Biochemist: What are the two sequences?

Structural biologist: The target is bis(5'-nucleosyl)-tetraphosphatase [asymmetrical] from Endomicrobiia, possibly just one domain of it: MLKEFSCGAVVYKVESGQPVFLLVFSKRNGNWGFPKGHIESGETEKSAAKREIFEETGISEIEFVGNFRAEDTYIISGALKETKDKPVEKHSVYFLAKALIETEKYDVNEISEVAWFNKADAKNKLSFENQKKMLELANEAIIKTEGI

The starting binder is a nanobody (VHH): QVQLVESGGGSVQAGGSLRLSCAASGNTFSIYPMGWFRQGPGKEREGVASIGWSSGRTYYTDSVKGRFTISQDNAKNTIYLQMNSLKPEDTAMYFCAGRFRERLSPLNYIDRIYWGRGTQVTVSS

Numbering runs sequentially along each chain, without an antibody scheme. All structures and binding effects here are computed from modelled interfaces, not measured.

Biochemist: Where does the nanobody sit?

Structural biologist: Its CDR3 pairs backbone to backbone with the target strand from Glu113 to Phe117 and reaches toward target Lys13, Glu15 and Val20. CDR1 and CDR2 meet the target loop around Glu104 to Tyr106.

Biochemist: Taking the starting design as the parent sequence, what does Tyr109Arg do?

Structural biologist: Tyr109, in CDR3, hydrogen-bonds to target Lys13 and Glu15, and both packs against Trp116 and pairs with its backbone. The edit is predicted to diminish binding, and no reliable pose emerges. Losing the tyrosine's contacts may be the cost in this setting.

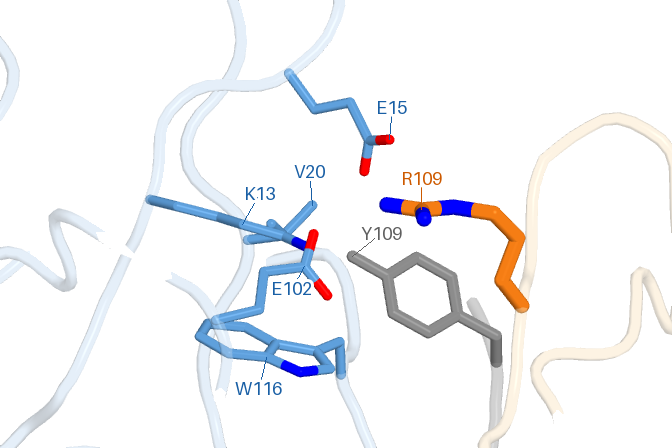
Tyr109Arg overlaid on the parent pose near target Lys13, Glu15 and Trp116, with the old side chain gray, the new one orange and target residues blue. Dashes in these pictures mark polar contacts in a single prediction; the discussion ignores those that don't recur across predictions.

Biochemist: And Tyr109Phe, which keeps the ring?

Structural biologist: It removes only the hydroxyl that serves target Lys13 and Glu15. This candidate comes out behind in the prediction, with its placement uncertain. A ring alone apparently cannot replace a polar tip.

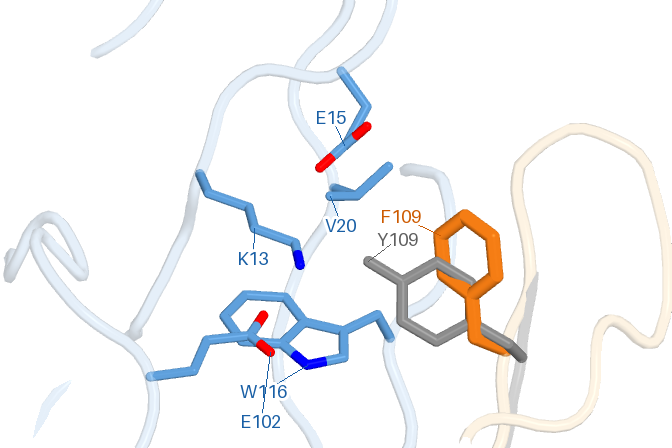
Tyr109Phe with target Lys13, Glu15 and Trp116.

Biochemist: What about Ser55Asp + Tyr59Phe in CDR2?

Structural biologist: Ser55 has no consistent partner, and Tyr59 only grazes target Tyr106. Predicted binding is essentially unchanged, so the parent sequence stays. Asp55 brushes target Glu104, Phe59 makes no lasting contact, and binder Pro33 now meets Tyr106. Both positions seem peripheral in this pose.

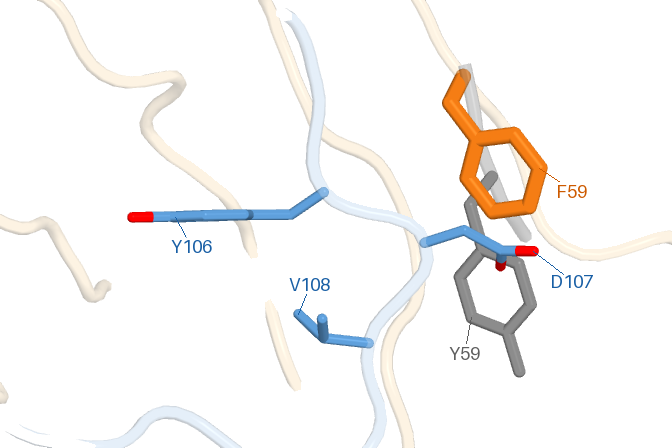
Tyr59Phe beside target Tyr106, Asp107 and Val108.

Biochemist: How does Arg101Ser + Leu107Phe fare?

Structural biologist: In CDR3, Arg101 forms a salt bridge with target Glu102 while lying near the like-charged Lys13, and Leu107 rests on Glu15, Gln18, Val20 and Asn118. The pair is computed to be unfavorable, and the model cannot place it with confidence. The lost bridge or the bulkier ring could be responsible.

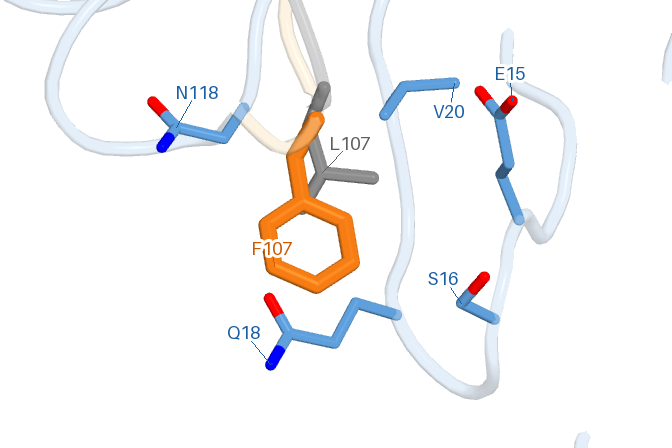
Leu107Phe among target Glu15, Gln18, Val20 and Asn118.

Biochemist: What happens with Ile113Tyr?

Structural biologist: The binder's Ile113, late in CDR3, lightly touches target Ile111 and Ser112. The candidate is predicted to bind worse. Without a dependable pose I can only infer that there is little room for a large ring.

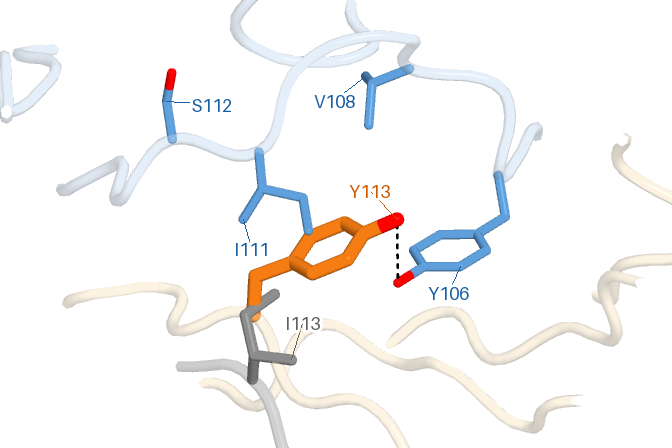
Ile113Tyr near target Val108, Ile111 and Ser112.

Biochemist: And Tyr109Ile?

Structural biologist: That puts a branched hydrocarbon in place of the tyrosine bonded to target Lys13 and Glu15 and lying on Trp116. It comes out behind in the prediction, with no settled pose. Like phenylalanine, isoleucine offers the nearby charges no partner, which may be why.

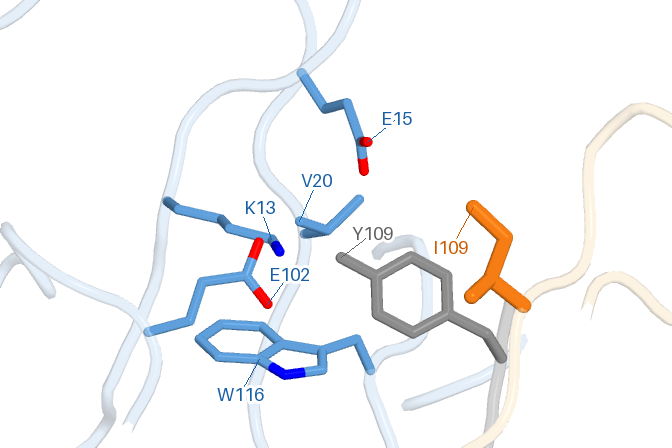
Tyr109Ile superposed on the parent pose, with target Lys13, Glu15 and Trp116.

Biochemist: What does Leu107Val do?

Structural biologist: It shortens the side chain resting on target Glu15, Gln18, Val20 and Asn118. The edit is predicted to boost binding, and this candidate becomes the parent sequence. Val107 keeps Gln18 and Val20. Binder Phe37, Leu104 and Ile113 gain packing on target Ile111, Phe117 and Ser112, respectively, though Tyr109 loses its bond to Glu15 and Asn108 its packing on Asp121. The smaller residue perhaps lets CDR3 settle more closely.

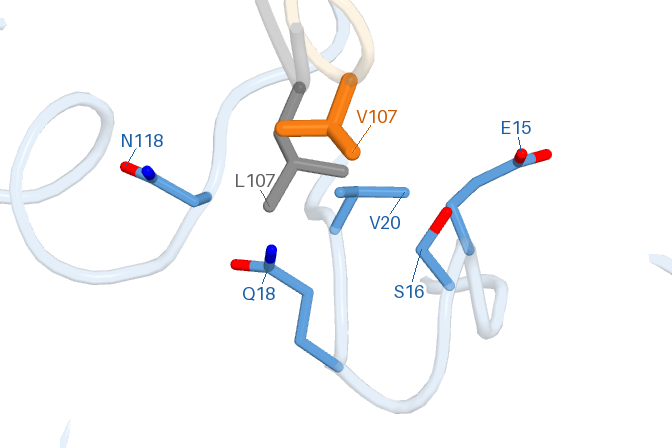
Leu107Val against target Glu15, Gln18 and Val20.

Biochemist: With Val107 in place, what about Ser55Ala?

Structural biologist: In this parent sequence, Ser55 hydrogen-bonds to target Glu104 through both side chain and backbone. Alanine is computed to be unfavorable and leaves the pose in doubt. The hydroxyl probably matters now that it has a partner.

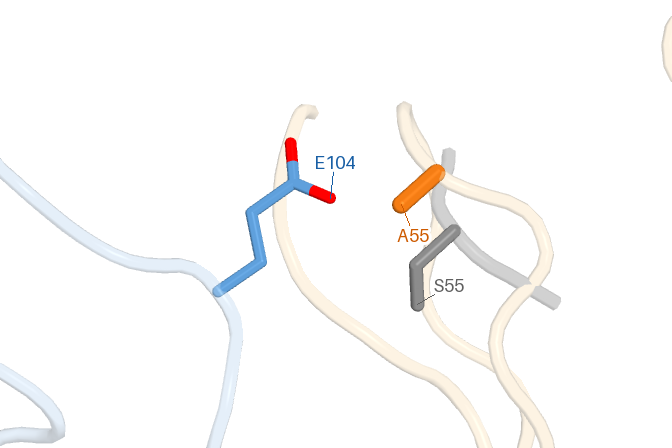
Ser55Ala next to target Glu104.

Biochemist: And Arg99Asn + Tyr109Phe?

Structural biologist: Arg99, in CDR3, hydrogen-bonds to the backbone of target Ser112, while Tyr109 still engages Lys13 and Trp116. This candidate is predicted to bind far worse, and no trustworthy pose results. Both edits plausibly remove a hydrogen bond, but their shares cannot be separated.

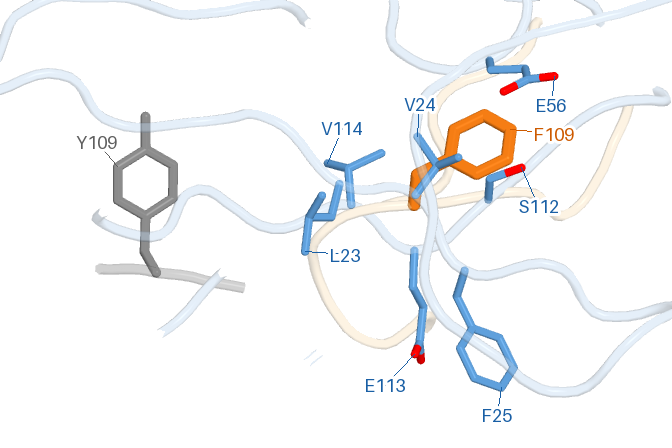
Tyr109Phe laid onto the parent pose, with target Phe25, Ser112, Glu113 and Val114 among the residues drawn.

Biochemist: How about Pro33Phe + Tyr109Arg?

Structural biologist: Pro33, in CDR1, lies against target Tyr106, and Tyr109 has its contacts with Lys13 and Trp116. The pair comes out ahead in the prediction and is carried forward. Phe33 spreads over target Lys105, Tyr106 and Val108. Arg109 keeps the packing and backbone pairing with Trp116 and forms a salt bridge with Glu102, despite nearby Lys13. Binder Ile110 trades target Phe117 for Trp32.

Tyr109Arg alone was unfavorable in the starting design, so Phe33 may be compensating for it, or the new surroundings may suit arginine. Neither edit can take sole credit.

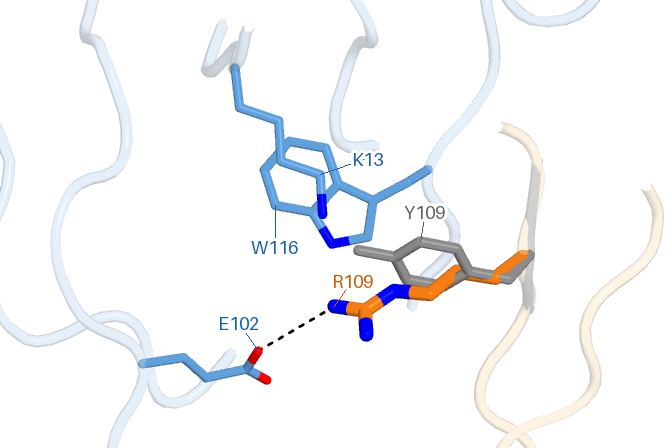
Tyr109Arg with target Lys13, Glu102 and Trp116.

Biochemist: What does Asn108Asp do to that parent sequence?

Structural biologist: Asn108, in CDR3, packs against target Phe117 and hydrogen-bonds to Asp121 and the backbone of Asn118. The edit is predicted to diminish binding sharply, with no credible placement. Aspartate lacks the amide's donor group and would probably repel Asp121.

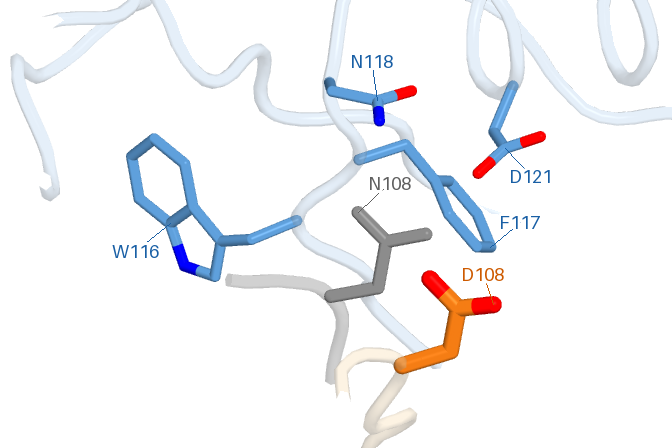
Asn108Asp overlaid on the parent pose beside target Phe117, Asn118 and Asp121.

Biochemist: And Ile113Ala?

Structural biologist: Binder Ile113 now leans on target Glu113 and hydrogen-bonds to it through its own backbone. Alanine is computed to be strongly favorable and joins the parent sequence. It keeps both contacts and also packs on target Ile111. Binder Tyr32 and Arg57 gain hydrogen bonds to target Lys105 and Tyr106, respectively, while Phe37 leaves Val108. Together with the tyrosine result, this suggests that a small side chain lets the target loop come closer.

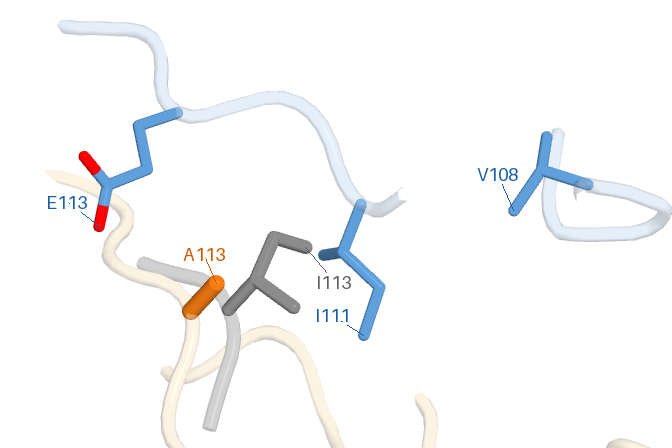
Ile113Ala near target Val108, Ile111 and Glu113.

Biochemist: What about Arg112Lys?

Structural biologist: Arg112, in CDR3, began with a salt bridge to target Glu113, but here it simply lies near the like-charged Lys125. The candidate comes out far behind in the prediction, and its pose is unresolved. The charge is unchanged, and the contacts do not explain the loss.

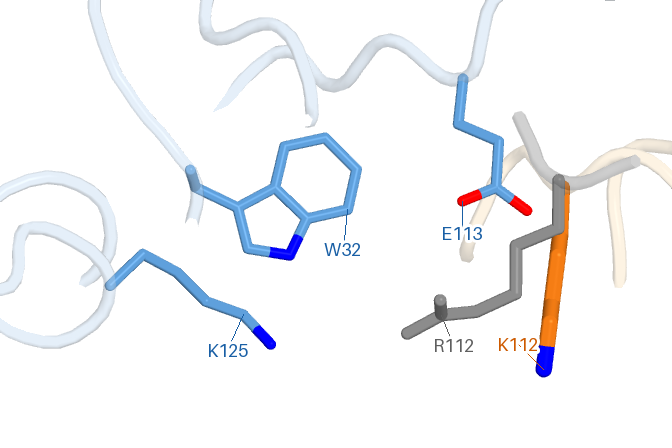
Arg112Lys superposed on the parent pose, with target Trp32, Glu113 and Lys125.

Biochemist: How does Phe33Leu fare?

Structural biologist: Phe33 now packs against target Tyr106 and Ile111. With leucine, the design is predicted to bind worse. Leu33 reaches only Tyr106, and binder Arg57 loses its backbone bond to that residue. Binder Arg99 gains a bond to the backbone of target Ser112, while Asp111 approaches the like-charged Glu102. Leucine seems too small to span the patch.

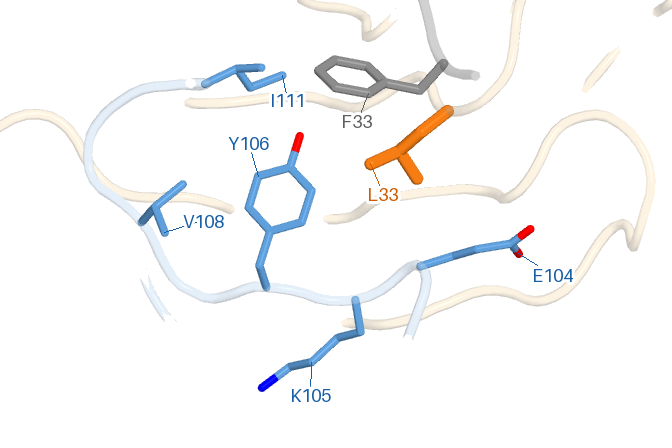
Phe33Leu facing target Tyr106, Val108 and Ile111.

Biochemist: And Asp111Leu?

Structural biologist: Asp111, in CDR3, packs on target Val114 and pairs with its backbone. The edit is computed to be strongly unfavorable, with no convincing pose. Leucine could in principle make both contacts, so they do not account for this; aspartate may help shape CDR3.

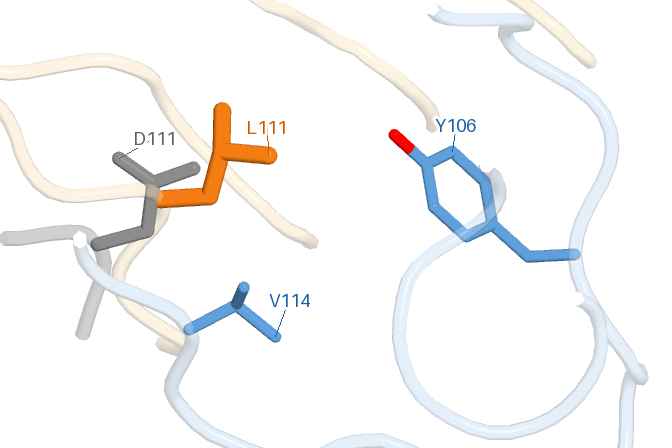
Asp111Leu near target Tyr106 and Val114.

Biochemist: What happens with Phe33Ala?

Structural biologist: A methyl group replaces the ring lying on target Tyr106 and Ile111. This candidate is predicted to bind much worse. The pose shifts, and Ala33 only skims target Glu104 and Tyr106. Binder Tyr32, Phe37 and Arg57 lose their contacts with target Lys105, Ile111 and Tyr106, respectively. The penalty grows from leucine to alanine, suggesting that bulk here anchors the target loop.

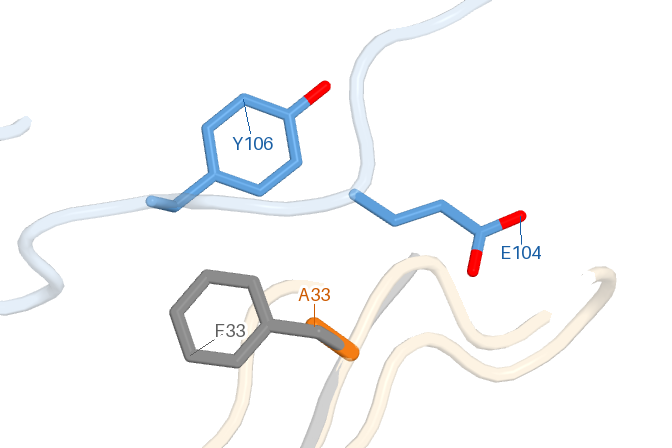
Phe33Ala with the old binder laid onto the new pose, beside target Glu104 and Tyr106.

Biochemist: And Val107Thr?

Structural biologist: Val107 sits on target Glu15, Gln18 and Val20. Threonine is predicted to diminish binding greatly, and the model finds no firm placement. The shapes are similar, so swapping a methyl for a hydroxyl near Val20 is the likely cost.

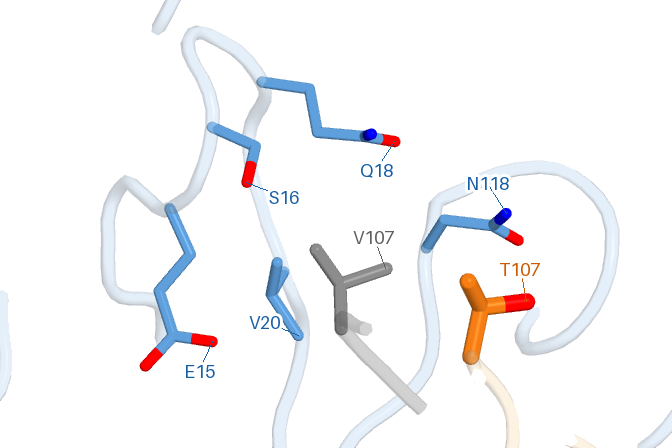
Val107Thr overlaid on the parent pose among target Glu15, Gln18 and Val20.

Biochemist: Which design is best overall?

Structural biologist: The one carrying Pro33Phe + Leu107Val + Tyr109Arg + Ile113Ala, which has a confidently modelled interface and is predicted to bind far better than the start: QVQLVESGGGSVQAGGSLRLSCAASGNTFSIYFMGWFRQGPGKEREGVASIGWSSGRTYYTDSVKGRFTISQDNAKNTIYLQMNSLKPEDTAMYFCAGRFRERLSPVNRIDRAYWGRGTQVTVSS

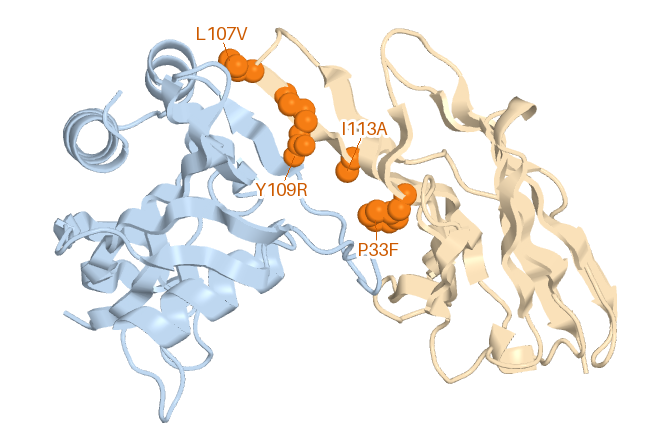
The final complex, with the target pale blue, the binder pale orange and side chains that differ from the start as orange spheres.

Biochemist: So what does this target want from a binder?

Structural biologist: The predictions favor a CDR3 whose positions 109 and 111 pair with the backbones of target Trp116 and Val114. Around that pairing, they favor a compact nonpolar valine at binder 107 against target Val20, an asparagine at 108 to hydrogen-bond with target Asp121, and a small alanine at 113 beside target Ile111 and Glu113. On the target loop, they favor a large aromatic at binder 33 to span Tyr106 and Ile111, and a serine at 55 for Glu104.

Binder 109 seems to need a polar tip, with arginine favored only alongside Phe33 and Val107. Its salt bridge to target Glu102 is absent from the final model, where binder Arg99 and Arg101 bridge to that residue. Those two are worth keeping, though neither was changed alone, as are binder Asp111 and Arg112, for less clear reasons.

On the binder, the predictions argue against shrinking 33, a hydroxyl at 107, a negative charge at 108, a purely nonpolar side chain at 109 and a bulky ring at 113.